# Computational notebook: an antibody Fv against DNA polymerase subunit beta

Target, DNA polymerase subunit beta from unclassified Eubacteriales (possibly one domain of it): MKEITPEIQQMLEELKEEVLKIAGSDVKKIILFGSYARGDYEEESDIDVMILVGSDNSKKYDNEIVDTQTDLCIKYGKVVMPLFYSYQYYKEKENSMPLYINVKNEGVTVYDAA

Starting antibody Fv, heavy and light chains, each numbered sequentially: VH: QVQLQESGPGLVKPSETLSLTCTVSGGSISSRGVFLGWIRQPPGKGLEWIGSIFPRGGSSYNPSLKSRVTISVDTSKNQFSLKMNSMTAADTAVYYCARVDLSRGKKSPDGGGRLFDYWGQGTLVTVSS VL: QSALTQPPSVSGAPGQRVAISCTGSSADVYTFGTVHWYQQLPRTAPKLLIYGNSRRPSGVPDRFSGSQSGTSASLVITGLQPEDEADYFCQSRDYITRVRVFGTGTKVTVL

Computed backbone of the complex, before any changes:
Amino acid sequence: MKEITPEIQQMLEELKEEVLKIAGSDVKKIILFGSYARGDYEEESDIDVMILVGSDNSKKYDNEIVDTQTDLCIKYGKVVMPLFYSYQYYKEKENSMPLYINVKNEGVTVYDAA
Amino acid sequence: QVQLQESGPGLVKPSETLSLTCTVSGGSISSRGVFLGWIRQPPGKGLEWIGSIFPRGGSSYNPSLKSRVTISVDTSKNQFSLKMNSMTAADTAVYYCARVDLSRGKKSPDGGGRLFDYWGQGTLVTVSS
Amino acid sequence: QSALTQPPSVSGAPGQRVAISCTGSSADVYTFGTVHWYQQLPRTAPKLLIYGNSRRPSGVPDRFSGSQSGTSASLVITGLQPEDEADYFCQSRDYITRVRVFGTGTKVTVL
């Protein structure tokens, strides 16, 4: 349906660059999901981004992303939701947990370390 | 109309803990487009960022203060708080709470952006014996 | 080291143009090149004036404009009015420490 605009593509590129600075080689994959990935987003829709990391304790990045998240939200006038999850747990549950099934089926890959 | 009001003690003894609360009316603090913060200003001086929090996400703190500062959110009371340990005279300042919203609607008619900020009036905290 | 340097003061007559610089120490911009500006009227809380380098919140007159280039940013006030007499602070994220930092502040005096 709706395509990702060049502005949103630039925002995702900037997010990717900052995430790689924060977490380095621990980043395995970055996936856009939700309404922006499906193409049915509205003006007020959140931009949901899953960041899959090798560390089992993915929550250690929740605080480190806050300044990047704030800057992107303000710069682009959009609500950006960068969410850190365990890559290993995602791979184990990608066919069984509803969120991960949706991400696998509908997600748009922004970055893949492989 | 969104309004913020700081509350807490105006006088704190050296080495004690400051506890301030910001009460928000006219809008929920738990919306995803809401960003909350604490800023202080020593009398006659410039602004210093203390820390920020997304109520549905993480928090970030000024590294010079991080070891003694905690920001917390109580969504049931529509409040957020600042706790600062080990106060010294150098911490005497006006303390502001602030909120930033992203408008989720169309751009305003005057061509202005969709970002709005709201501040409390500030509360002077004096650290003195 | 995390300083955003502003001139301590600038002045102009009503109707004139004034510019306020905000200069960082970093040669490279890694945090989106994003600078925000706050106005603080006497005895009041600060208020966002410019965000995202050049965007105005609703209600801010278009005589206020912002720009950013390299490690420097500028706030320009055209058609200076008496109510513009205030302190102005830039804010950005320090390239090295990644912490949010306010500039040193500029007092605008309307002559």
């Amino acid at each position: 349906m709706k395509e990702i605009t060049p502005e949103i593509q630039q925002m995702l590129e900037e997010l990717k660059e900052e995430v790689l600075k924060i977490a380095g080689s621990d980043v395995k994959k970055i996936i856009l999901f939700g309404s922006y990935a499906r193409g049915d987003y509205e003006e007020e829709s959140d931009i949901d981004v899953m960041i899959l990391v090798g560390s089992d304790n993915s929550k250690k990045y929740d605080n480190e992303i806050v300044d990047t998240q704030t800057d992107l939200c303000i710069k682009y006038g959009k609500v950006v939701m960068p969410l850190f999850y365990s890559y290993q747990y995602y791979k184990e549950k990608e066919n069984s947990m509803p969120l991960y099934i949706n991400v696998k089926n509908e997600g748009v890959t922004v970055y893949d370390a492989a | 109309q969104v309004q913020l009001q700081e509350s807490g003690p105006g006088l704190v003894k050296p080495s004690e803990t400051l506890s301030l609360t910001c009460t928000v009316s006219g809008g929920s603090i738990s919306s995803r487009g809401v960003f909350l913060g604490w800023i202080r200003q020593p009398p006659g001086k410039g602004l210093e960022w203390i820390g920020s929090i997304f109520p549905r996400g993480g928090s970030s703190y000024n590294p010079s203060l991080k070891s003694r500062v905690t920001i917390s959110v109580d969504t049931s009371k529509n409040q957020f708080s600042l706790k600062m340990n080990s106060m010294t005279a150098a911490d005497t300042a006006v303390y502001y709470c602030a909120r930033v919203d992203l408008s989720r609607g169309k751009k305003s008619p005057d061509g202005g952006g969709r970002l709005f900020d709201y501040w409390g009036q500030g509360t002077l905290v004096t650290v003195s014996s | 080291q995390s300083a955003l340097t502003q001139p301590p003061s600038v002045s102009g007559a009503p109707g004139q143009r004034v510019a306020i610089s905000c200069t960082g120490s970093s040669a490279d911009v890694y945090t989106f090149g994003t600078v925000h500006w706050y106005q603080q009227l006497p005895r009041t809380a600060p208020k966002l004036l410019i965000y995202g380098n050049s965007r105005r919140p609703s209600g801010v007159p278009d005589r206020f404009s912002g720009s950013q280039s390299g490690t420097s940013a500028s706030l320009v006030i055209t058609g200076l009015q008496p109510e513009d007499e205030a302190d102005y602070f830039c804010q950005s994220r320090d390239y090295i420490t990644r912490v949010r930092v306010f500039g040193t502040g500029t007092k605008v005096t309307v002559l």

Every structure and every binding outcome below is computed, not measured.

## Mutant 1: heavy S60→A, light R93→V

This mutant combines a CDR-H2 substitution, heavy S60→A, with a CDR-L3 substitution, light R93→V. Predicted affinity falls sharply, and the model no longer settles on a way for the pair to dock. The starting design remains the current lead. There, heavy S60 packs against the target's V66 and hydrogen-bonds to its D67, while light R93 packs on D67 and forms a salt bridge with D71. Alanine and valine offer neither a side-chain hydrogen bond nor a charge, which probably weakens the hold on these two aspartates. The loss can't be divided between the two changes.

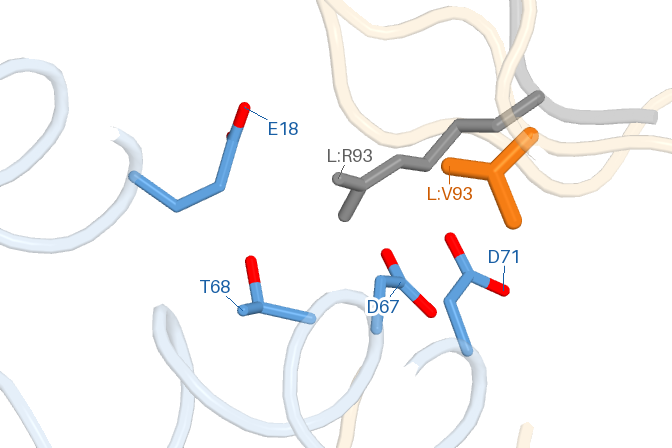
Light R93→V laid onto the earlier design's pose, with the old side chain in gray, the new one in orange, and target residues E18, D67, T68 and D71 in blue. The close-ups each come from a single predicted structure, whose polar contacts are dashed; the text follows the consensus of the predictions, so the two can differ.

## Mutant 2: heavy G58→W, heavy L115→Y

Heavy G58→W in CDR-H2 is tried with heavy L115→Y in CDR-H3. The result is a large predicted loss, again without a dependable docked arrangement, so the current lead stands. In the lead, heavy G58 only grazes the target's D62, N63 and V66, and heavy L115 packs on I74. Tryptophan is far bulkier than glycine, so crowding at position 58 is a plausible cause, though the tyrosine at 115 may contribute.

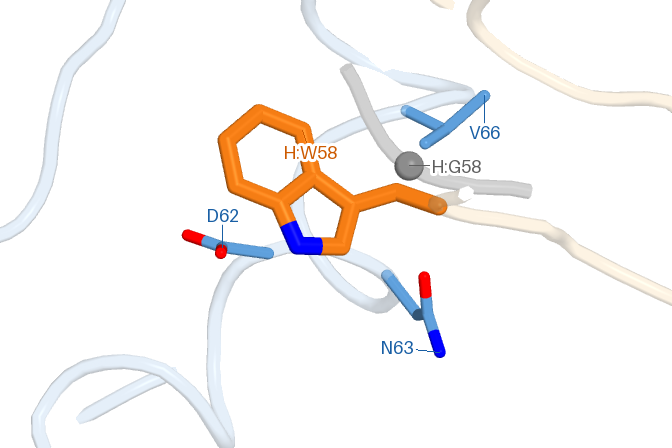
Heavy G58→W laid onto the earlier design's pose, near target residues D62, N63 and V66.

## Mutant 3: heavy S60→R, light Y51→I

Heavy S60 is changed again, this time to arginine, alongside light Y51→I in the framework. Predicted affinity drops steeply and the modelled complex loses its defined pose; the current lead is unchanged. Heavy S60 normally sits against the target's V66 with a hydrogen bond to D67, and light Y51 packs on I74. Arginine could in principle pair with an aspartate, but it is much larger than serine and may not fit in the same space. Isoleucine also gives up an aromatic ring at I74, so the cause remains shared.

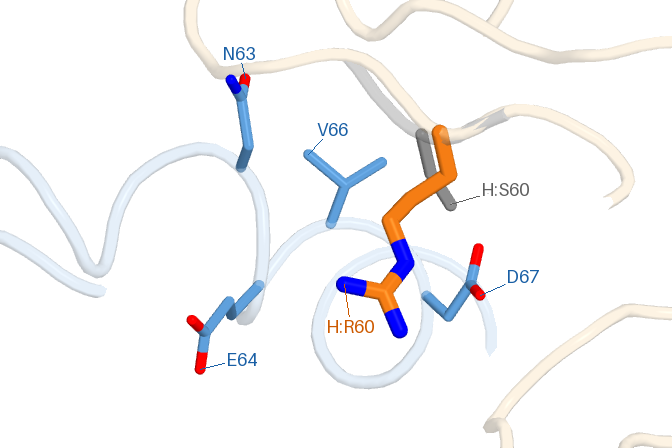
Heavy S60→R beside target residues N63, E64, V66 and D67.

## Mutant 4: light Y30→I, light R100→S

Both substitutions are in the light chain: Y30→I in CDR-L1 and R100→S in CDR-L3. Predicted affinity falls a long way, with no reliable placement on the target, and the current lead is kept. Light Y30 has no lasting contact with the target to lose. Light R100, by contrast, forms salt bridges with D67 and D71, which an uncharged serine can't replace. That makes the missing charge the likelier explanation, but the pair doesn't prove it.

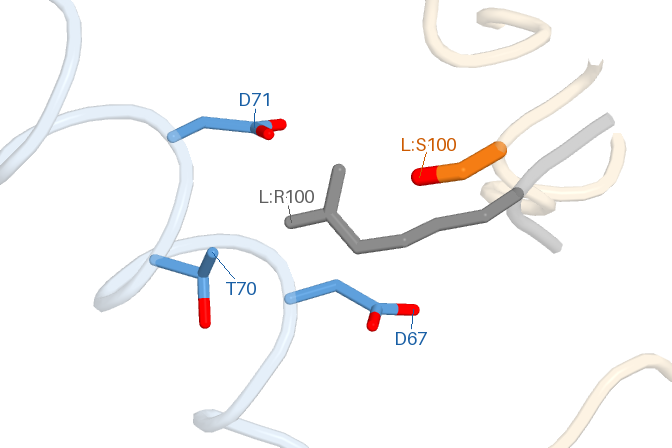
Light R100→S beside target residues D67, T70 and D71.

## Mutant 5: heavy F54→M, light F32→L

Here heavy F54→M in CDR-H2 joins light F32→L in CDR-L1. Predicted affinity is essentially unchanged, and the current lead is retained. Heavy M54 still packs on the target's V66 and Q69 but lets go of T70. Light F32 had packed on E14, E18, D71 and L72, with a backbone hydrogen bond to K75; L32 holds none of these steadily. Elsewhere, heavy R32 loses its salt bridge with D48 and its packing on M81, while heavy F35 reaches C73 and light R98 hydrogen-bonds to T68. These new contacts may offset the lost ones.

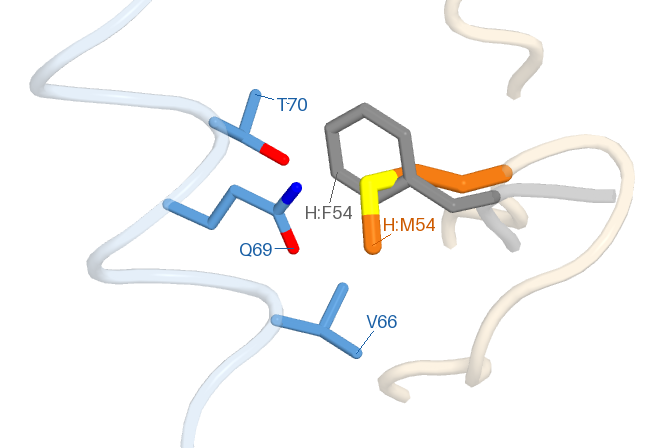
Heavy F54→M beside target residues V66, Q69 and T70.

## Mutant 6: light Y51→W, light R55→W

Two tryptophans enter the light chain, at framework position 51 and at CDR-L2 position 55. The outcome is a predicted loss, and the current lead carries on. Light W51 keeps the packing on the target's I74 that Y51 had. Light R55 had a salt bridge with E7 and a side-chain hydrogen bond to the backbone of K75; W55 makes no steady contact. Tryptophan has no positive charge to offer E7, a likely part of the loss. On the heavy chain, L102 also leaves V79 and L115 leaves I74.

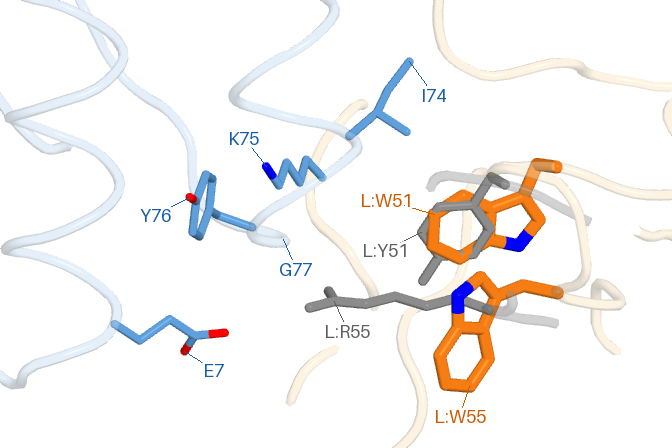
Light Y51→W and R55→W beside target residues E7, I74, K75, Y76 and G77.

## Mutant 7: heavy F54→L, heavy S59→A

Both substitutions fall in CDR-H2: heavy F54→L and heavy S59→A. Predicted affinity rises, and this mutant becomes the current lead, carrying both changes forward. Heavy L54 keeps the packing on the target's V66 and Q69 while giving up T70. Heavy A59 keeps the hydrogen bond to N63, as expected for a bond made by the binder's backbone rather than its side chain. Heavy F35 now also packs on C73 and heavy L102 on K78, whereas heavy R32 loses D48 and light H36 loses I74. With contacts both gained and lost, the source of the improvement isn't clear.

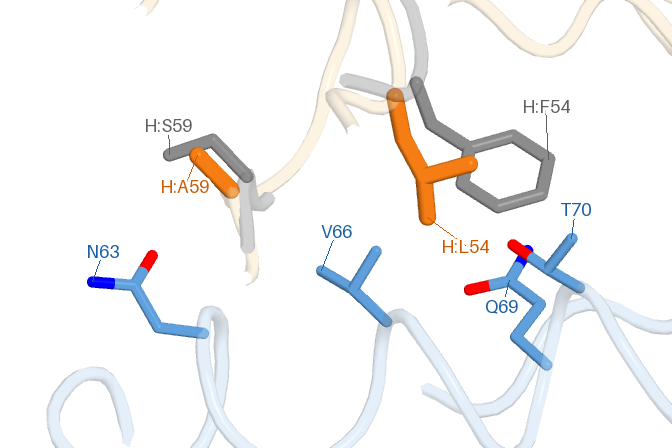
Heavy F54→L and S59→A beside target residues N63, V66, Q69 and T70.

## Mutant 8: heavy A59→L, heavy S60→M

Starting from the new lead, heavy A59→L and S60→M enlarge two neighboring CDR-H2 side chains. Predicted affinity plunges and the docked pose becomes uncertain, so the current lead holds. In it, the backbone of heavy A59 hydrogen-bonds to the target's N63, and heavy S60 packs on V66 and hydrogen-bonds to D67. Leucine and methionine are both considerably larger than the residues they replace, so crowding is a reasonable inference. Which of them matters more is unknown.

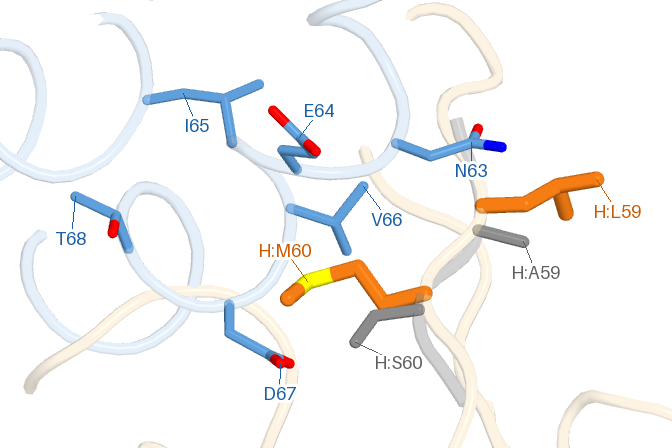
Heavy A59→L and S60→M laid onto the earlier design's pose, near target residues N63, E64, I65, V66, D67 and T68.

## Mutant 9: heavy F35→Y

This is a single substitution in CDR-H1, heavy F35→Y. It brings a large predicted loss, and the model finds no trustworthy pose; the current lead is untouched. Heavy F35 packs on the target's T70 and C73. Tyrosine keeps the aromatic ring and adds one hydroxyl, so the extra polar group, or the room it needs, is probably unwelcome here. Because nothing else changes, the loss belongs to this position.

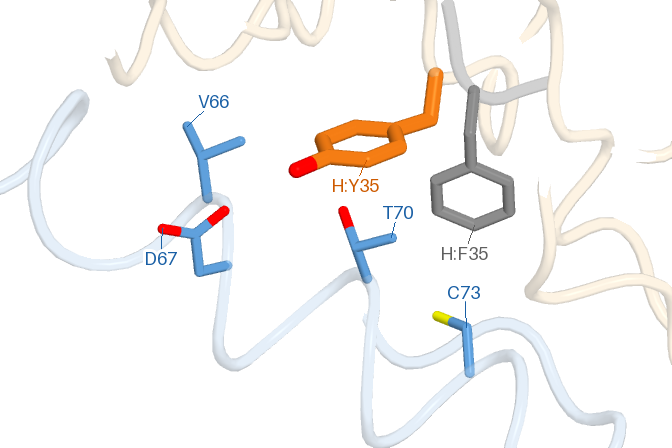
Heavy F35→Y laid onto the earlier design's pose, near target residues V66, D67, T70 and C73.

## Mutant 10: heavy L54→F, heavy L102→F

Heavy L54→F restores the original CDR-H2 phenylalanine, and heavy L102→F puts another in CDR-H3. Predicted affinity falls, leaving the current lead in place. Heavy F54 regains T70 and keeps V66 and Q69. Heavy L102 had packed on C73, G77, K78 and V79; F102 touches only C73 and I74. Leucine's smaller, more flexible side chain may suit that loop better. Heavy R114 gains a salt bridge with E43 and light H36 packs on I74, but light R93 loses a hydrogen bond to T68 and light Y95 one to K21.

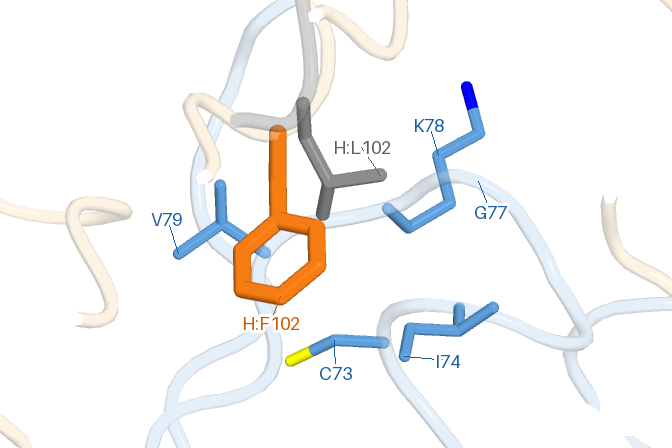
Heavy L102→F beside target residues C73, I74, G77, K78 and V79.

## Mutant 11: heavy A59→G, heavy G105→N

Heavy A59→G in CDR-H2 is paired with heavy G105→N in CDR-H3. There is a predicted loss, and the current lead stays. The backbone hydrogen bond from heavy position 59 to the target's N63 survives. Heavy G105 lightly touches E43, and N105 lightly touches E44 instead; light H36 gains packing on I74. None of this accounts for the drop. Glycine makes a backbone more flexible than alanine does, which might matter at position 59, but the contacts don't show it.

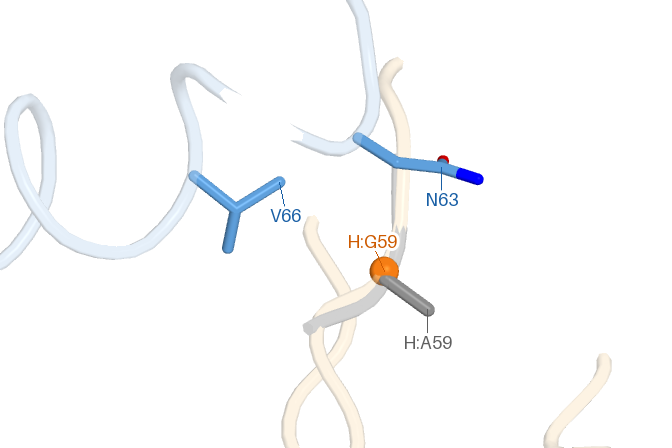
Heavy A59→G beside target residues N63 and V66.

## Mutant 12: heavy F35→V, light R98→P

Heavy F35→V in CDR-H1 accompanies light R98→P in CDR-L3. Predicted affinity falls heavily, and the current lead remains. Heavy V35 still packs on the target's T70 but no longer reaches C73. Light R98 had a salt bridge with E18, despite sitting near the like-charged K21; P98 merely brushes D67. Proline has no charge with which to hold E18, a probable contributor. Light F32 also loses D71 and light Y95 loses its hydrogen bond to K21, while light H36 gains I74. The two substitutions can't be separated.

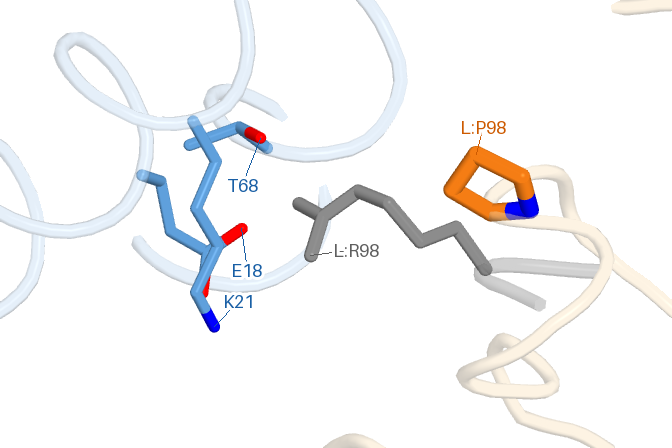
Light R98→P beside target residues E18, K21 and T68.

## Mutant 13: heavy R104→T, light Y95→R

Heavy R104→T in CDR-H3 comes with light Y95→R in CDR-L3. Predicted affinity rises; this mutant is the current lead from here, with both substitutions kept. Heavy R104 had packed on the target's E44 and V79 and hydrogen-bonded to the backbone of E44; T104 keeps only the packing on E44. Light Y95 had hydrogen-bonded to K21, and R95 now places a like charge near it. On contacts alone this looks unfavorable, so they don't explain the gain.

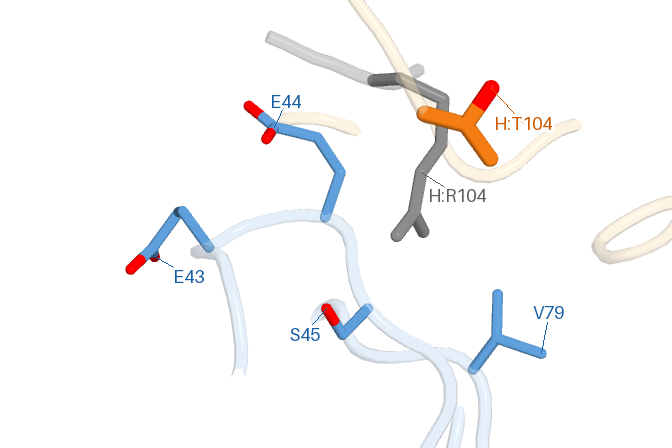
Heavy R104→T beside target residues E43, E44, S45 and V79.

## Mutant 14: light T34→L

One CDR-L1 residue changes: light T34→L. It gives a predicted gain and becomes the current lead. Light T34 barely meets the target's K75, whereas L34 packs on both D71 and K75. Leucine's larger nonpolar side chain probably covers the carbon-rich part of the lysine better. Neighboring light F32 gives up its packing on K75 and its backbone hydrogen bond there, yet the net prediction is favorable, and this substitution alone accounts for it.

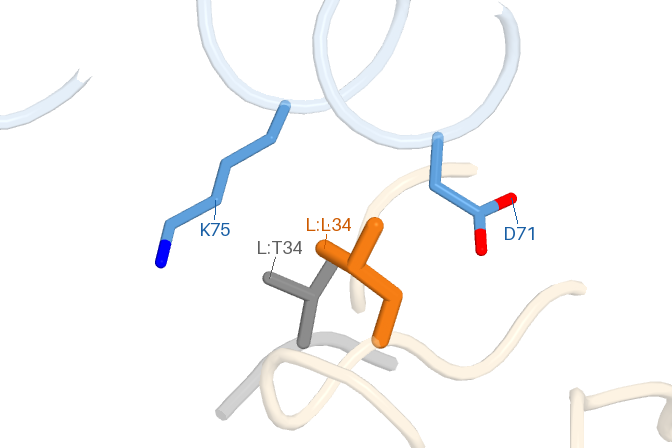
Light T34→L beside target residues D71 and K75.

## Mutant 15: heavy L54→K, heavy R56→P

Two CDR-H2 substitutions are made together, heavy L54→K and heavy R56→P. Predicted affinity falls sharply, and the current lead is not replaced. Heavy L54 packs on the target's V66 and Q69; K54 only skims Q69. A charged lysine is a poor substitute for leucine against nonpolar V66, which likely hurts. Heavy position 56 has no steady target contact before or after, but proline could still disturb the loop, so the blame stays shared.

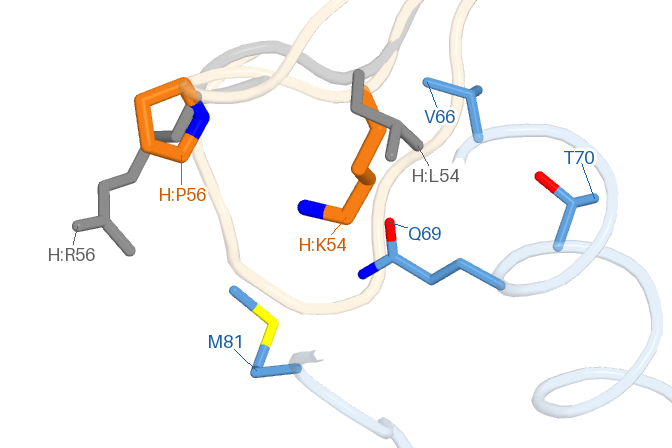
Heavy L54→K and R56→P beside target residues V66, Q69, T70 and M81.

## The final design

The best design overall is mutant 14. It carries heavy F54→L, S59→A and R104→T with light T34→L and Y95→R, and its predicted affinity is far above that of the start.

Final design, heavy and light chains: VH: QVQLQESGPGLVKPSETLSLTCTVSGGSISSRGVFLGWIRQPPGKGLEWIGSILPRGGASYNPSLKSRVTISVDTSKNQFSLKMNSMTAADTAVYYCARVDLSTGKKSPDGGGRLFDYWGQGTLVTVSS VL: QSALTQPPSVSGAPGQRVAISCTGSSADVYTFGLVHWYQQLPRTAPKLLIYGNSRRPSGVPDRFSGSQSGTSASLVITGLQPEDEADYFCQSRDRITRVRVFGTGTKVTVL

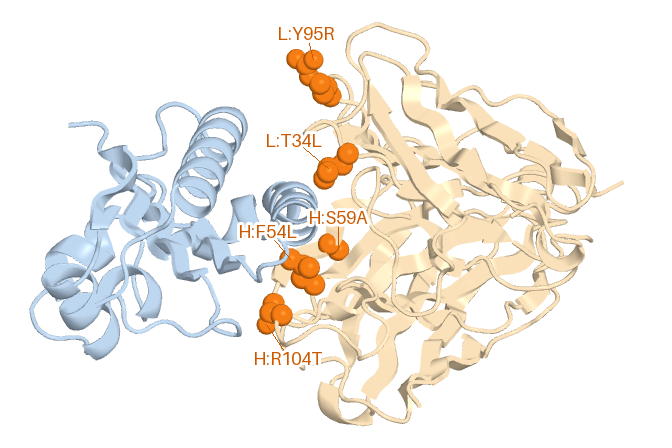
The whole final complex, with the target in pale blue, the binder in pale orange, and the side chains that differ from the start as orange spheres.

## What this target wants from a binder

The predictions favor a nonpolar heavy-chain patch flanked by light-chain arginines. Heavy F35 should stay phenylalanine against T70 and C73: tyrosine alone is costly, and valine fails in a pair. Heavy 54 suits a nonpolar side chain over V66 and Q69. Leucine is in the best design, methionine is tolerated, and lysine appears in a sharp loss. Leucine at heavy 102 also looks preferable to phenylalanine, though that comparison is paired.

Near N63, V66 and D67, small residues are favored. Heavy S60 fails as alanine, arginine or methionine, always with a partner change, which suggests a need for both its size and its hydrogen bond to D67. Heavy 59 does best as alanine, while glycine and leucine both appear in losing pairs. Bulk at heavy 58 is also best avoided.

On the light chain, arginines at 93, 98 and 100 face the acidic E18, D67 and D71. Each mutant that removes one loses heavily, so keeping their charge is the safer course, even though none was tested alone. Leucine at light 34, against D71 and K75, is the clearest single improvement. The gain with light R95 near K21 remains unexplained, and is a reminder that a contact list doesn't capture everything behind a prediction.